# Editing a minibinder against a Bacillales helix-turn-helix protein

The starting design was a 91-residue minibinder with no well-defined placement on its target, a helix-turn-helix conjugative transposon-like domain-containing protein from Bacillales.

Target sequence: MSKELVALVEKSKYDDTALLDVIQFFEPKLKNCLYQTHPIYREDLRQDLTIILIKTIKKYDVHSVPGFWEMKNRFSNP

Starting binder: MSDEEINELKNSILDYMELALDKAIEKYPKSNPSAEIIVEAFMWILDFVESVFKKDKDSIKISVEALRKFLPEDEAEKFEKKVDELLKLLD

Backbone model:
């Protein structure tokens, strides 16, 4: 497992650009799955897999980013 | 028809794989292991999808087993039944 990818997933808790980079990291594998998929199912499969990835990262980000919001609150509300 | 059945089973199995990912995250919600779990589990989901379209039964079994460990036993039994149905259709 790539240490660089794990770091990017961690960064995506604070940075939507990093989230897009995670999606793009999986793009070659996703493309391969879609290419091998029967054409009538490709769009639904793309949506399902992308939604699973985004929901998972966002769920993790929402529940697992107490440090980011705590730091933001400290600096915003002295 | 057979392709349609395979697609429906694949989608049902993906629902269980999403549940497995949710359960894995609940177990490790606030640490670096959670990020690693997300990456690992999503790679297994993609491996599953690829294996279904390649009709690679051994690879399907490997990806299913990797994700089964995160499911509660009652959900794991239902998951495995759906996988068994899929594997029969790939014969």
């Amino acid at each position: 497992m790539s240490k660089e990818l794990v770091a990017l997933v961690e960064k995506s808790k604070y940075d939507d650009t990093a989230l897009l980079d995670v999606i793009q990291f999986f793009e070659p594998k996703l493309k391969n799955c879609l290419y091998q998929t029967h054409p009538i199912y490709r769009e639904d499969l793309r949506q399902d897999l992308t939604i699973i990835l985004i929901k998972t990262i966002k769920k993790y980000d929402v529940h697992s980013v107490p440090g980011f919001w705590e730091m933001k609150n400290r600096f915003s509300n002295p | 028809m057979s392709d349609e059945e395979i697609n429906e089973l694949k989608n049902s199995i993906l629902d269980y794989m999403e549940l497995a990912l949710d359960k894995a995250i609940e177990k490790y919600p606030k640490s670096n292991p959670s990020a690693e779990i997300i990456v690992e589990a999503f790679m297994w989901i993609l491996d599953f999808v690829e294996s279904v379209f390649k009709k690679d039964k051994d690879s399907i079994k490997i990806s299913v087993e990797a994700l089964r460990k995160f499911l509660p036993e009652d959900e794991a039994e239902k998951f495995e039944k759906k996988v068994d149905e899929l594997l029969k259709l790939l014969d």

All structures and binding outcomes were computed, and none was measured. Each round edited the baseline, meaning the best binder so far.

## Round 1

Two edits went into the binder's second helix, Glu50 to Gln and Phe53 to Trp. Neither original residue had reliable contacts. Predicted binding stayed about level, and the baseline was kept. The variant also lacked a clear placement, so the structure offered no explanation.

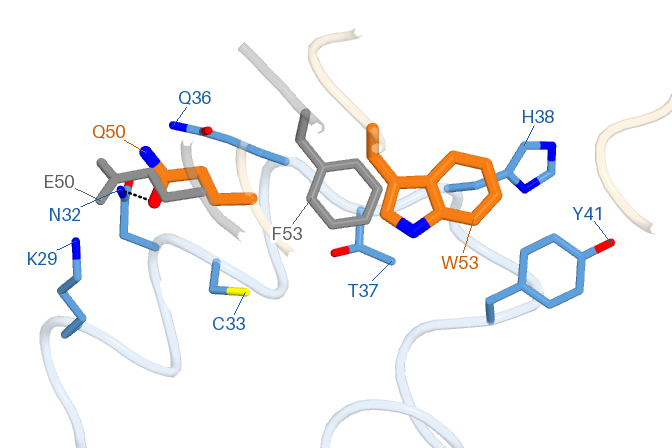
Glu50 to Gln and Phe53 to Trp near target Lys29, Asn32, Gln36 and Tyr41, with old side chains gray, new ones orange and target residues blue. Only one of the repeated predictions is pictured each time, with dashes for its possible hydrogen bonds; the text counts only contacts that most of the models share.

## Round 2

The same helix received Phe42 to Leu and Met43 to Arg, again at positions without known partners. Per the model, the pair probably lowered affinity for the target, and it was set aside. With neither complex well defined, the loss could not be traced to a contact.

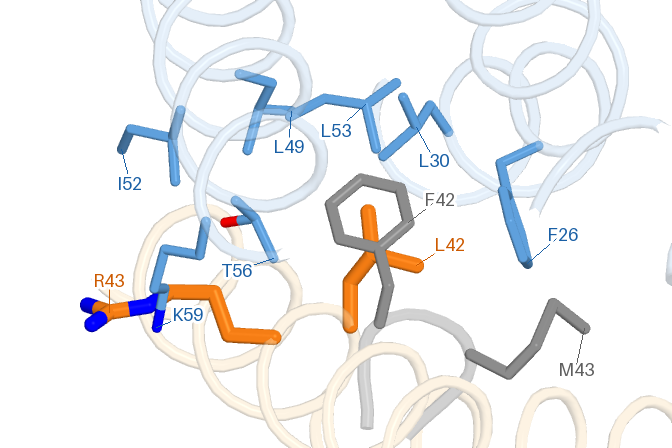
Phe42 to Leu and Met43 to Arg, with target Phe26, Leu49, Ile52 and Leu53.

## Round 3

The edits were Lys30 to Gly in the binder's loop, and Pro33 to Asp and Ser34 to Gly at the start of helix 2. The old residues had no assignable contacts. In silico, the variant's affinity improved over the baseline, and all three edits were carried forward.

The binder now settled with its first two helices against the target. Gly30 grazed target Tyr60 and Ser64, Gly34 grazed Tyr60, and Asp33 had no lasting partner. Smaller, more flexible residues may have let this turn fit beside the target, though no edit was tested alone.

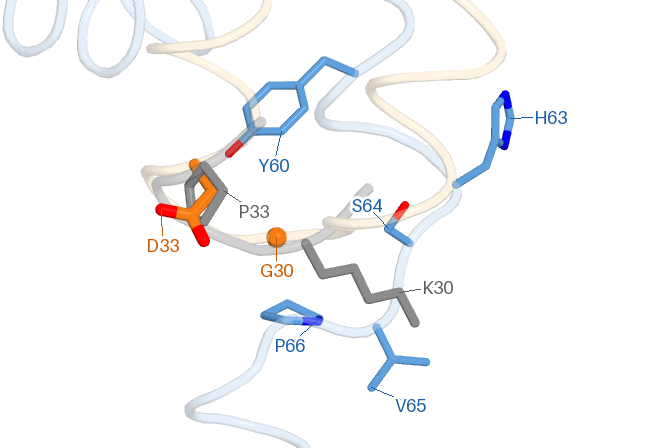
Lys30 to Gly and Pro33 to Asp beside target Tyr60, His63 and Ser64.

## Round 4

Helix 2 took Ala35 to Tyr and Leu46 to Glu. Ala35 had rested on target Val9, and Leu46 against target Phe26, Lys29, Leu30 and Leu49. The pair was predicted to be highly detrimental to binding and was dropped.

The defined placement disappeared. A large ring may not have fitted the alanine's space, and a carboxylate would be costly to bury among mostly nonpolar neighbors.

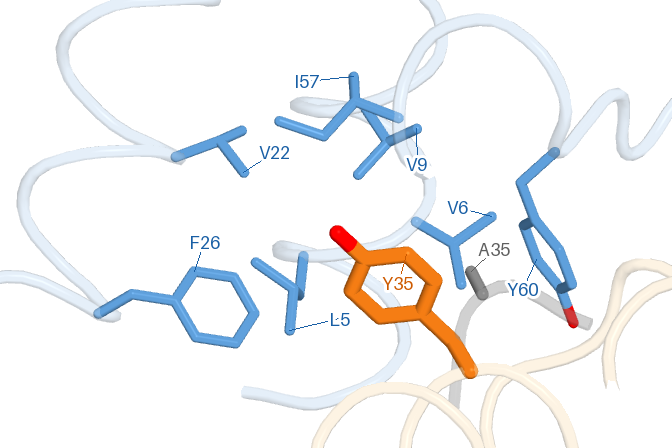
Ala35 to Tyr among target Leu5, Val6, Val9 and Tyr60.

## Round 5

This round combined Phe42 to Met with Leu46 to Gln. Phe42 had lain against target Phe26, Leu49 and Leu53, sharing a hydrophobic patch with binder Leu46, one helical turn away. The binder bearing both edits was modelled to engage the target far less tightly than the baseline, which stood.

No dependable contacts emerged. Losing the ring, making position 46 polar, or both could have disrupted packing on that patch.

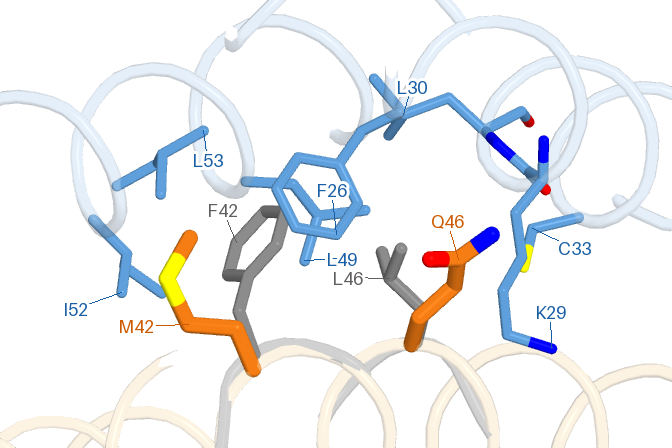
Phe42 to Met and Leu46 to Gln, overlaid on the earlier design's pose, with target Phe26, Leu30, Leu49 and Leu53.

## Round 6

Pro29 to Ala in the loop was paired with Glu50 to Asp in helix 2. Pro29 had touched target Ser64. Glu50 had formed a salt bridge with target Lys29, hydrogen-bonded to Asn32 and leaned on Cys33. The variant was a much weaker predicted binder and was not kept.

Its position on the target was uncertain. Aspartate keeps the charge but is one methylene shorter, so it may have fallen short of those partners, although this round could not separate the edits.

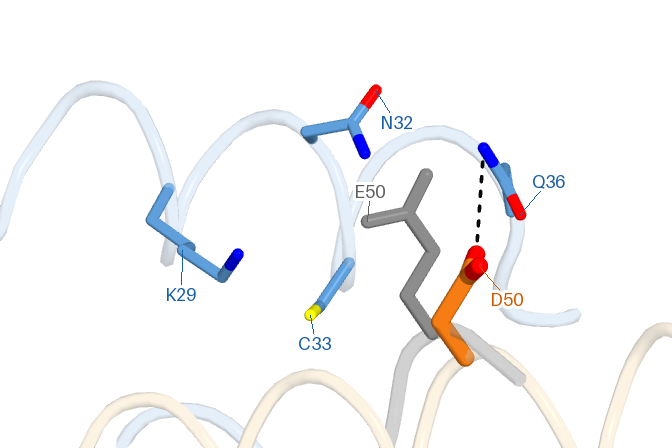
Glu50 to Asp with target Lys29, Asn32, Cys33 and Gln36.

## Round 7

The only edit was Ile25 to Val in helix 1, where isoleucine had contacted target Thr56 and Tyr60. Computed binding stayed roughly level, and the baseline was unchanged.

Valine retained Thr56 but no longer reached Tyr60, suggesting that the extra carbon contributed little in this design.

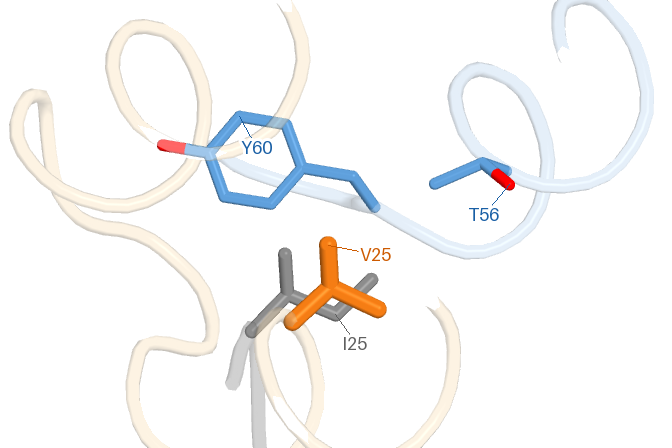
Ile25 to Val beside target Thr56 and Tyr60.

## Round 8

Ile25 to Val was repeated alongside Phe42 to Trp, which replaced the ring lying on target Phe26, Leu49 and Leu53. According to the model, the combination probably lowered affinity, and it was discarded.

The variant could not be placed reliably. Since the valine alone had been about neutral, tryptophan was the likelier cause, perhaps because its double ring was too bulky for the site.

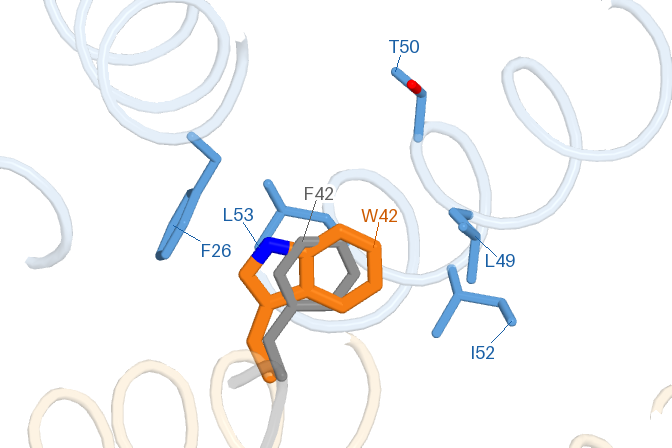
Phe42 to Trp with target Phe26, Leu49, Ile52 and Leu53.

## Round 9

Asn7 to His in helix 1 came with Phe42 to Tyr. Asn7 had rested on target Tyr41, and Phe42 on the hydrophobic patch. In silico, affinity improved, and this variant became the baseline.

His7 stayed on Tyr41. Tyr42 kept target Phe26, Leu49 and Leu53, added Ile52, and hydrogen-bonded to the backbone of Leu49. Tyrosine plausibly preserved the ring's fit while adding a polar anchor, but its effect was not isolated. Elsewhere, binder Gly30 gained a backbone-to-backbone hydrogen bond with target Tyr60, and binder Asn32 a hydrogen bond to target Glu10.

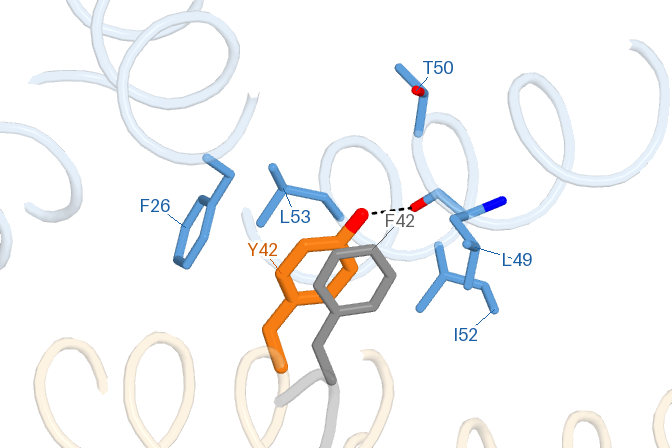
Phe42 to Tyr with target Phe26, Leu49, Ile52 and Leu53.

## Round 10

The edits were Leu21 to Lys in helix 1 and Glu50 to Asp. Leu21 had sat against target Thr56, while Glu50 had hydrogen-bonded to target Asn32. Relative to the baseline, the pair was computed to be strongly detrimental to binding, and neither edit was retained.

The complex lost its defined arrangement. Asp50 had now featured in two large losses, hinting that reach mattered there, though putting a charge at the packed position 21 could also have hurt.

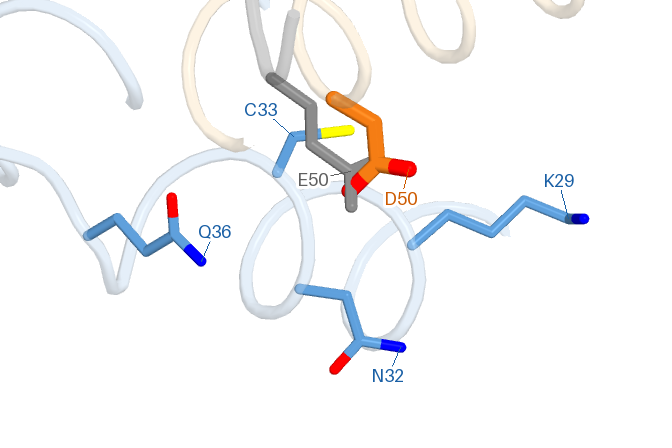
Glu50 to Asp near target Lys29, Asn32, Cys33 and Gln36.

## Round 11

Glu4 to Ser in helix 1 accompanied Tyr42 to His. Glu4 had only brushed target Tyr41, whereas Tyr42 had covered the hydrophobic patch and bonded to the target backbone. The edited binder was expected to engage the target less tightly, so the baseline stayed.

New contacts could not be assigned. Histidine, smaller and more polar than tyrosine, may have filled the patch poorly, but a cost from Ser4 was not excluded.

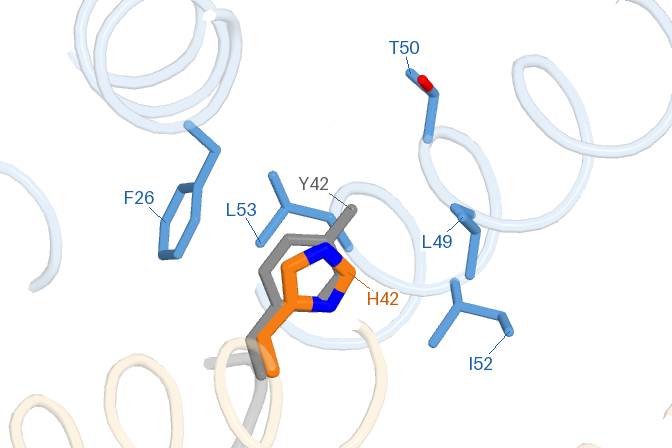
Tyr42 to His among target Phe26, Leu49, Ile52 and Leu53.

## Round 12

Helix 1 received a single edit, Asn11 to Lys. The asparagine had made only glancing contact with target Asp48. The variant was a stronger predicted binder and replaced the baseline.

Lys11 formed salt bridges with target Asp44 and Asp48, so a long, positive side chain apparently suited this acidic pair. Nearby, binder His7 gained a hydrogen bond to Asp44, and binder Glu4 a backbone hydrogen bond with target Tyr41. Binder Phe53 and Lys54 lost their packing against target Thr37 and Gln36, respectively.

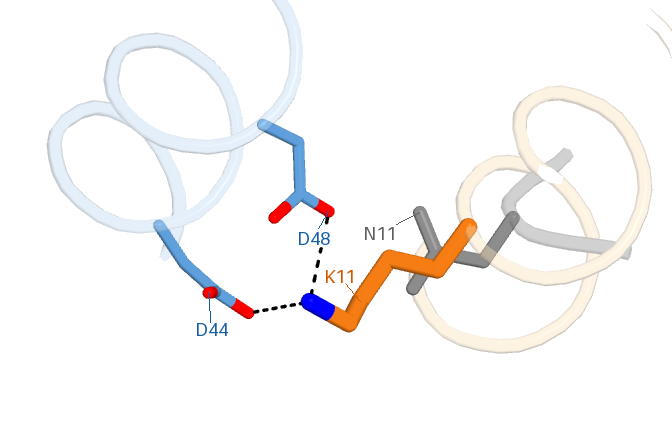
Asn11 to Lys with target Asp44 and Asp48.

## Round 13

The binder took Asn32 to Ile in the loop, plus Tyr42 to Asp and Leu46 to Met. Its Asn32 had hydrogen-bonded to target Glu10, Tyr42 had occupied the hydrophobic patch, and Leu46 had touched target Lys29 and Leu49. Predicted binding dropped sharply, and the edits were abandoned.

No clear placement remained. Exchanging an aromatic ring for a short acid on a nonpolar surface seemed the most likely problem, although any of the three could have contributed.

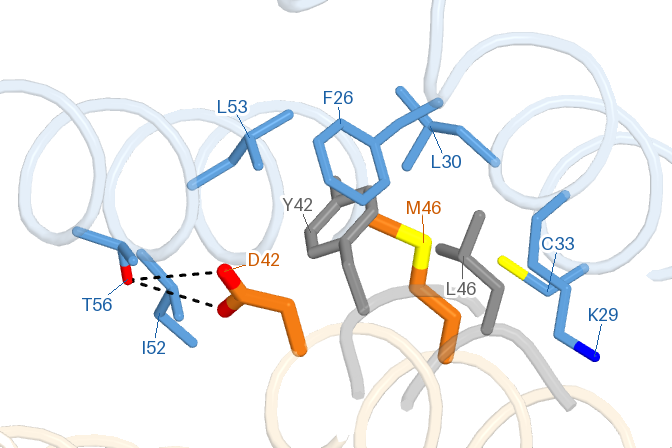
Tyr42 to Asp and Leu46 to Met with target Phe26, Lys29, Leu30 and Leu53.

## Round 14

Pro29 to Ala was tried alone. In this baseline, the loop proline had lain against target His63. Per the model, the edit probably boosted affinity, and it was adopted.

Ala29 contacted target Tyr60, His63 and Ser64. Binder Ala35 gained a backbone hydrogen bond to Tyr60, while binder Ser31 and Asn32 lost their bonds to target Tyr60 and Glu10. Removing proline's constraint may have let the loop reseat. The result also pointed toward Asp50 as the trouble in round 6, although the baseline had since changed.

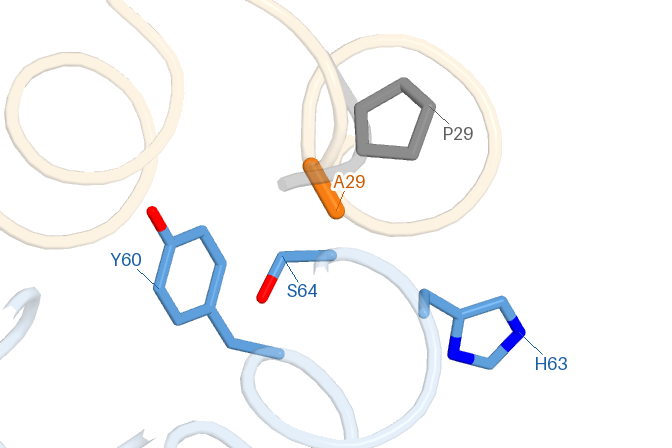
Pro29 to Ala beside target Tyr60, His63 and Ser64.

## Round 15

Met43 to Asp and Asp47 to Asn were made one turn apart on helix 2. Met43 had leaned on target Phe26 and Lys29, and Asp47 had lacked a consistent partner. The variant's computed affinity improved over the baseline, and both edits were kept.

Asp43 formed a salt bridge with target Lys29, and Asn47 hydrogen-bonded to the same lysine. Together, the edits appeared to move a negative charge to where it could pair, outweighing the lost Phe26 contact.

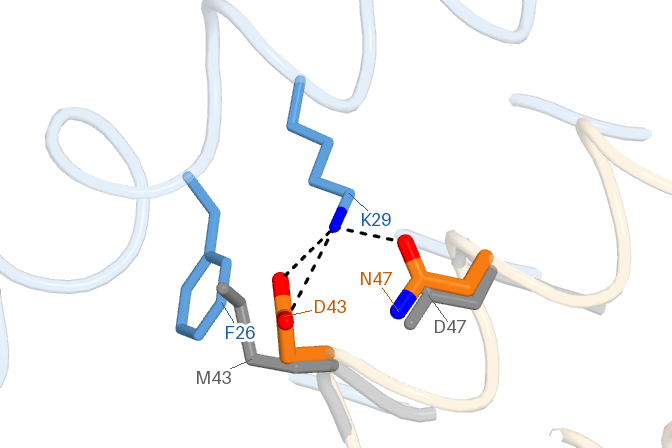
Met43 to Asp and Asp47 to Asn with target Phe26 and Lys29.

## Round 16

Asp3 to Glu in helix 1 was combined with Phe53 to Gly in helix 2. Asp3 had skimmed target His38 and Tyr41, and Phe53 had rested on target Gln36. The model indicated that the pair was likely beneficial for binding, and it was carried forward.

Glu3 settled against His38, while Gly53 hardly reached Gln36. Binder Val49, Glu50 and Lys54 gained packing against target Leu45, Cys33 and Gln36, respectively. Glutamate's extra length, a closer approach by helix 2 without the ring, or both may have been responsible.

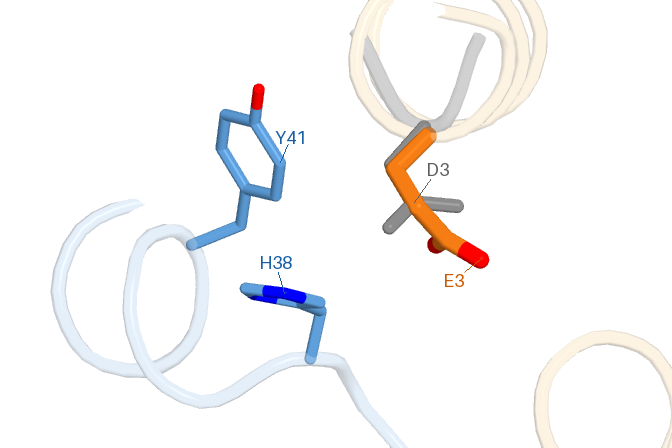
Asp3 to Glu near target His38 and Tyr41.

## The final design and what the target favored

The round 16 variant was the best overall, with far better predicted binding than the start. It carried the edits from rounds 3, 9, 12, 14, 15 and 16.

Final binder: MSEEEIHELKKSILDYMELALDKAIEKYAGSNDGAEIIVEAYDWILNFVESVGKKDKDSIKISVEALRKFLPEDEAEKFEKKVDELLKLLD

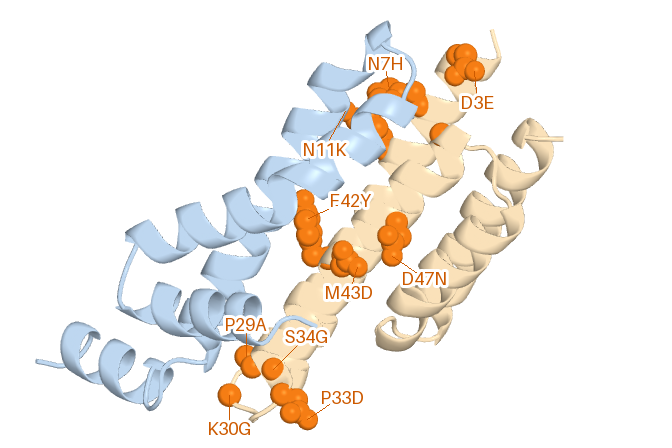
The whole final complex, with the target pale blue, the binder pale orange and side chains that differ from the start as orange spheres.

The predictions favored a hydrophobic center on binder helix 2. Tyr42 covered target Phe26, Ile52 and Leu53 and hydrogen-bonded to the Leu49 backbone, while binder Leu46 and Val49, joined by Leu14 from helix 1, gathered around that same leucine.

Around this center, they favored complementary charges and hydrogen bonds: Lys11 for target Asp44 and Asp48, Asp43 and Asn47 for target Lys29, and Glu50 for target Asn32. Binder Glu18 and Asp22, never edited, paired with target Lys55 and Lys59. Near target Tyr60, the preferred designs had small residues at binder positions 29, 30, 34 and 35. At the other end, Glu3 with Gly53 was favored.

The predictions argued against replacing the phenylalanine or tyrosine ring at binder position 42 with a bulkier, smaller or nonaromatic side chain. Variants with a polar residue at 46, a large ring at 35, lysine at 21 or aspartate at 50 also fared poorly. Each of these came with other edits, so the individual cautions remained inferences.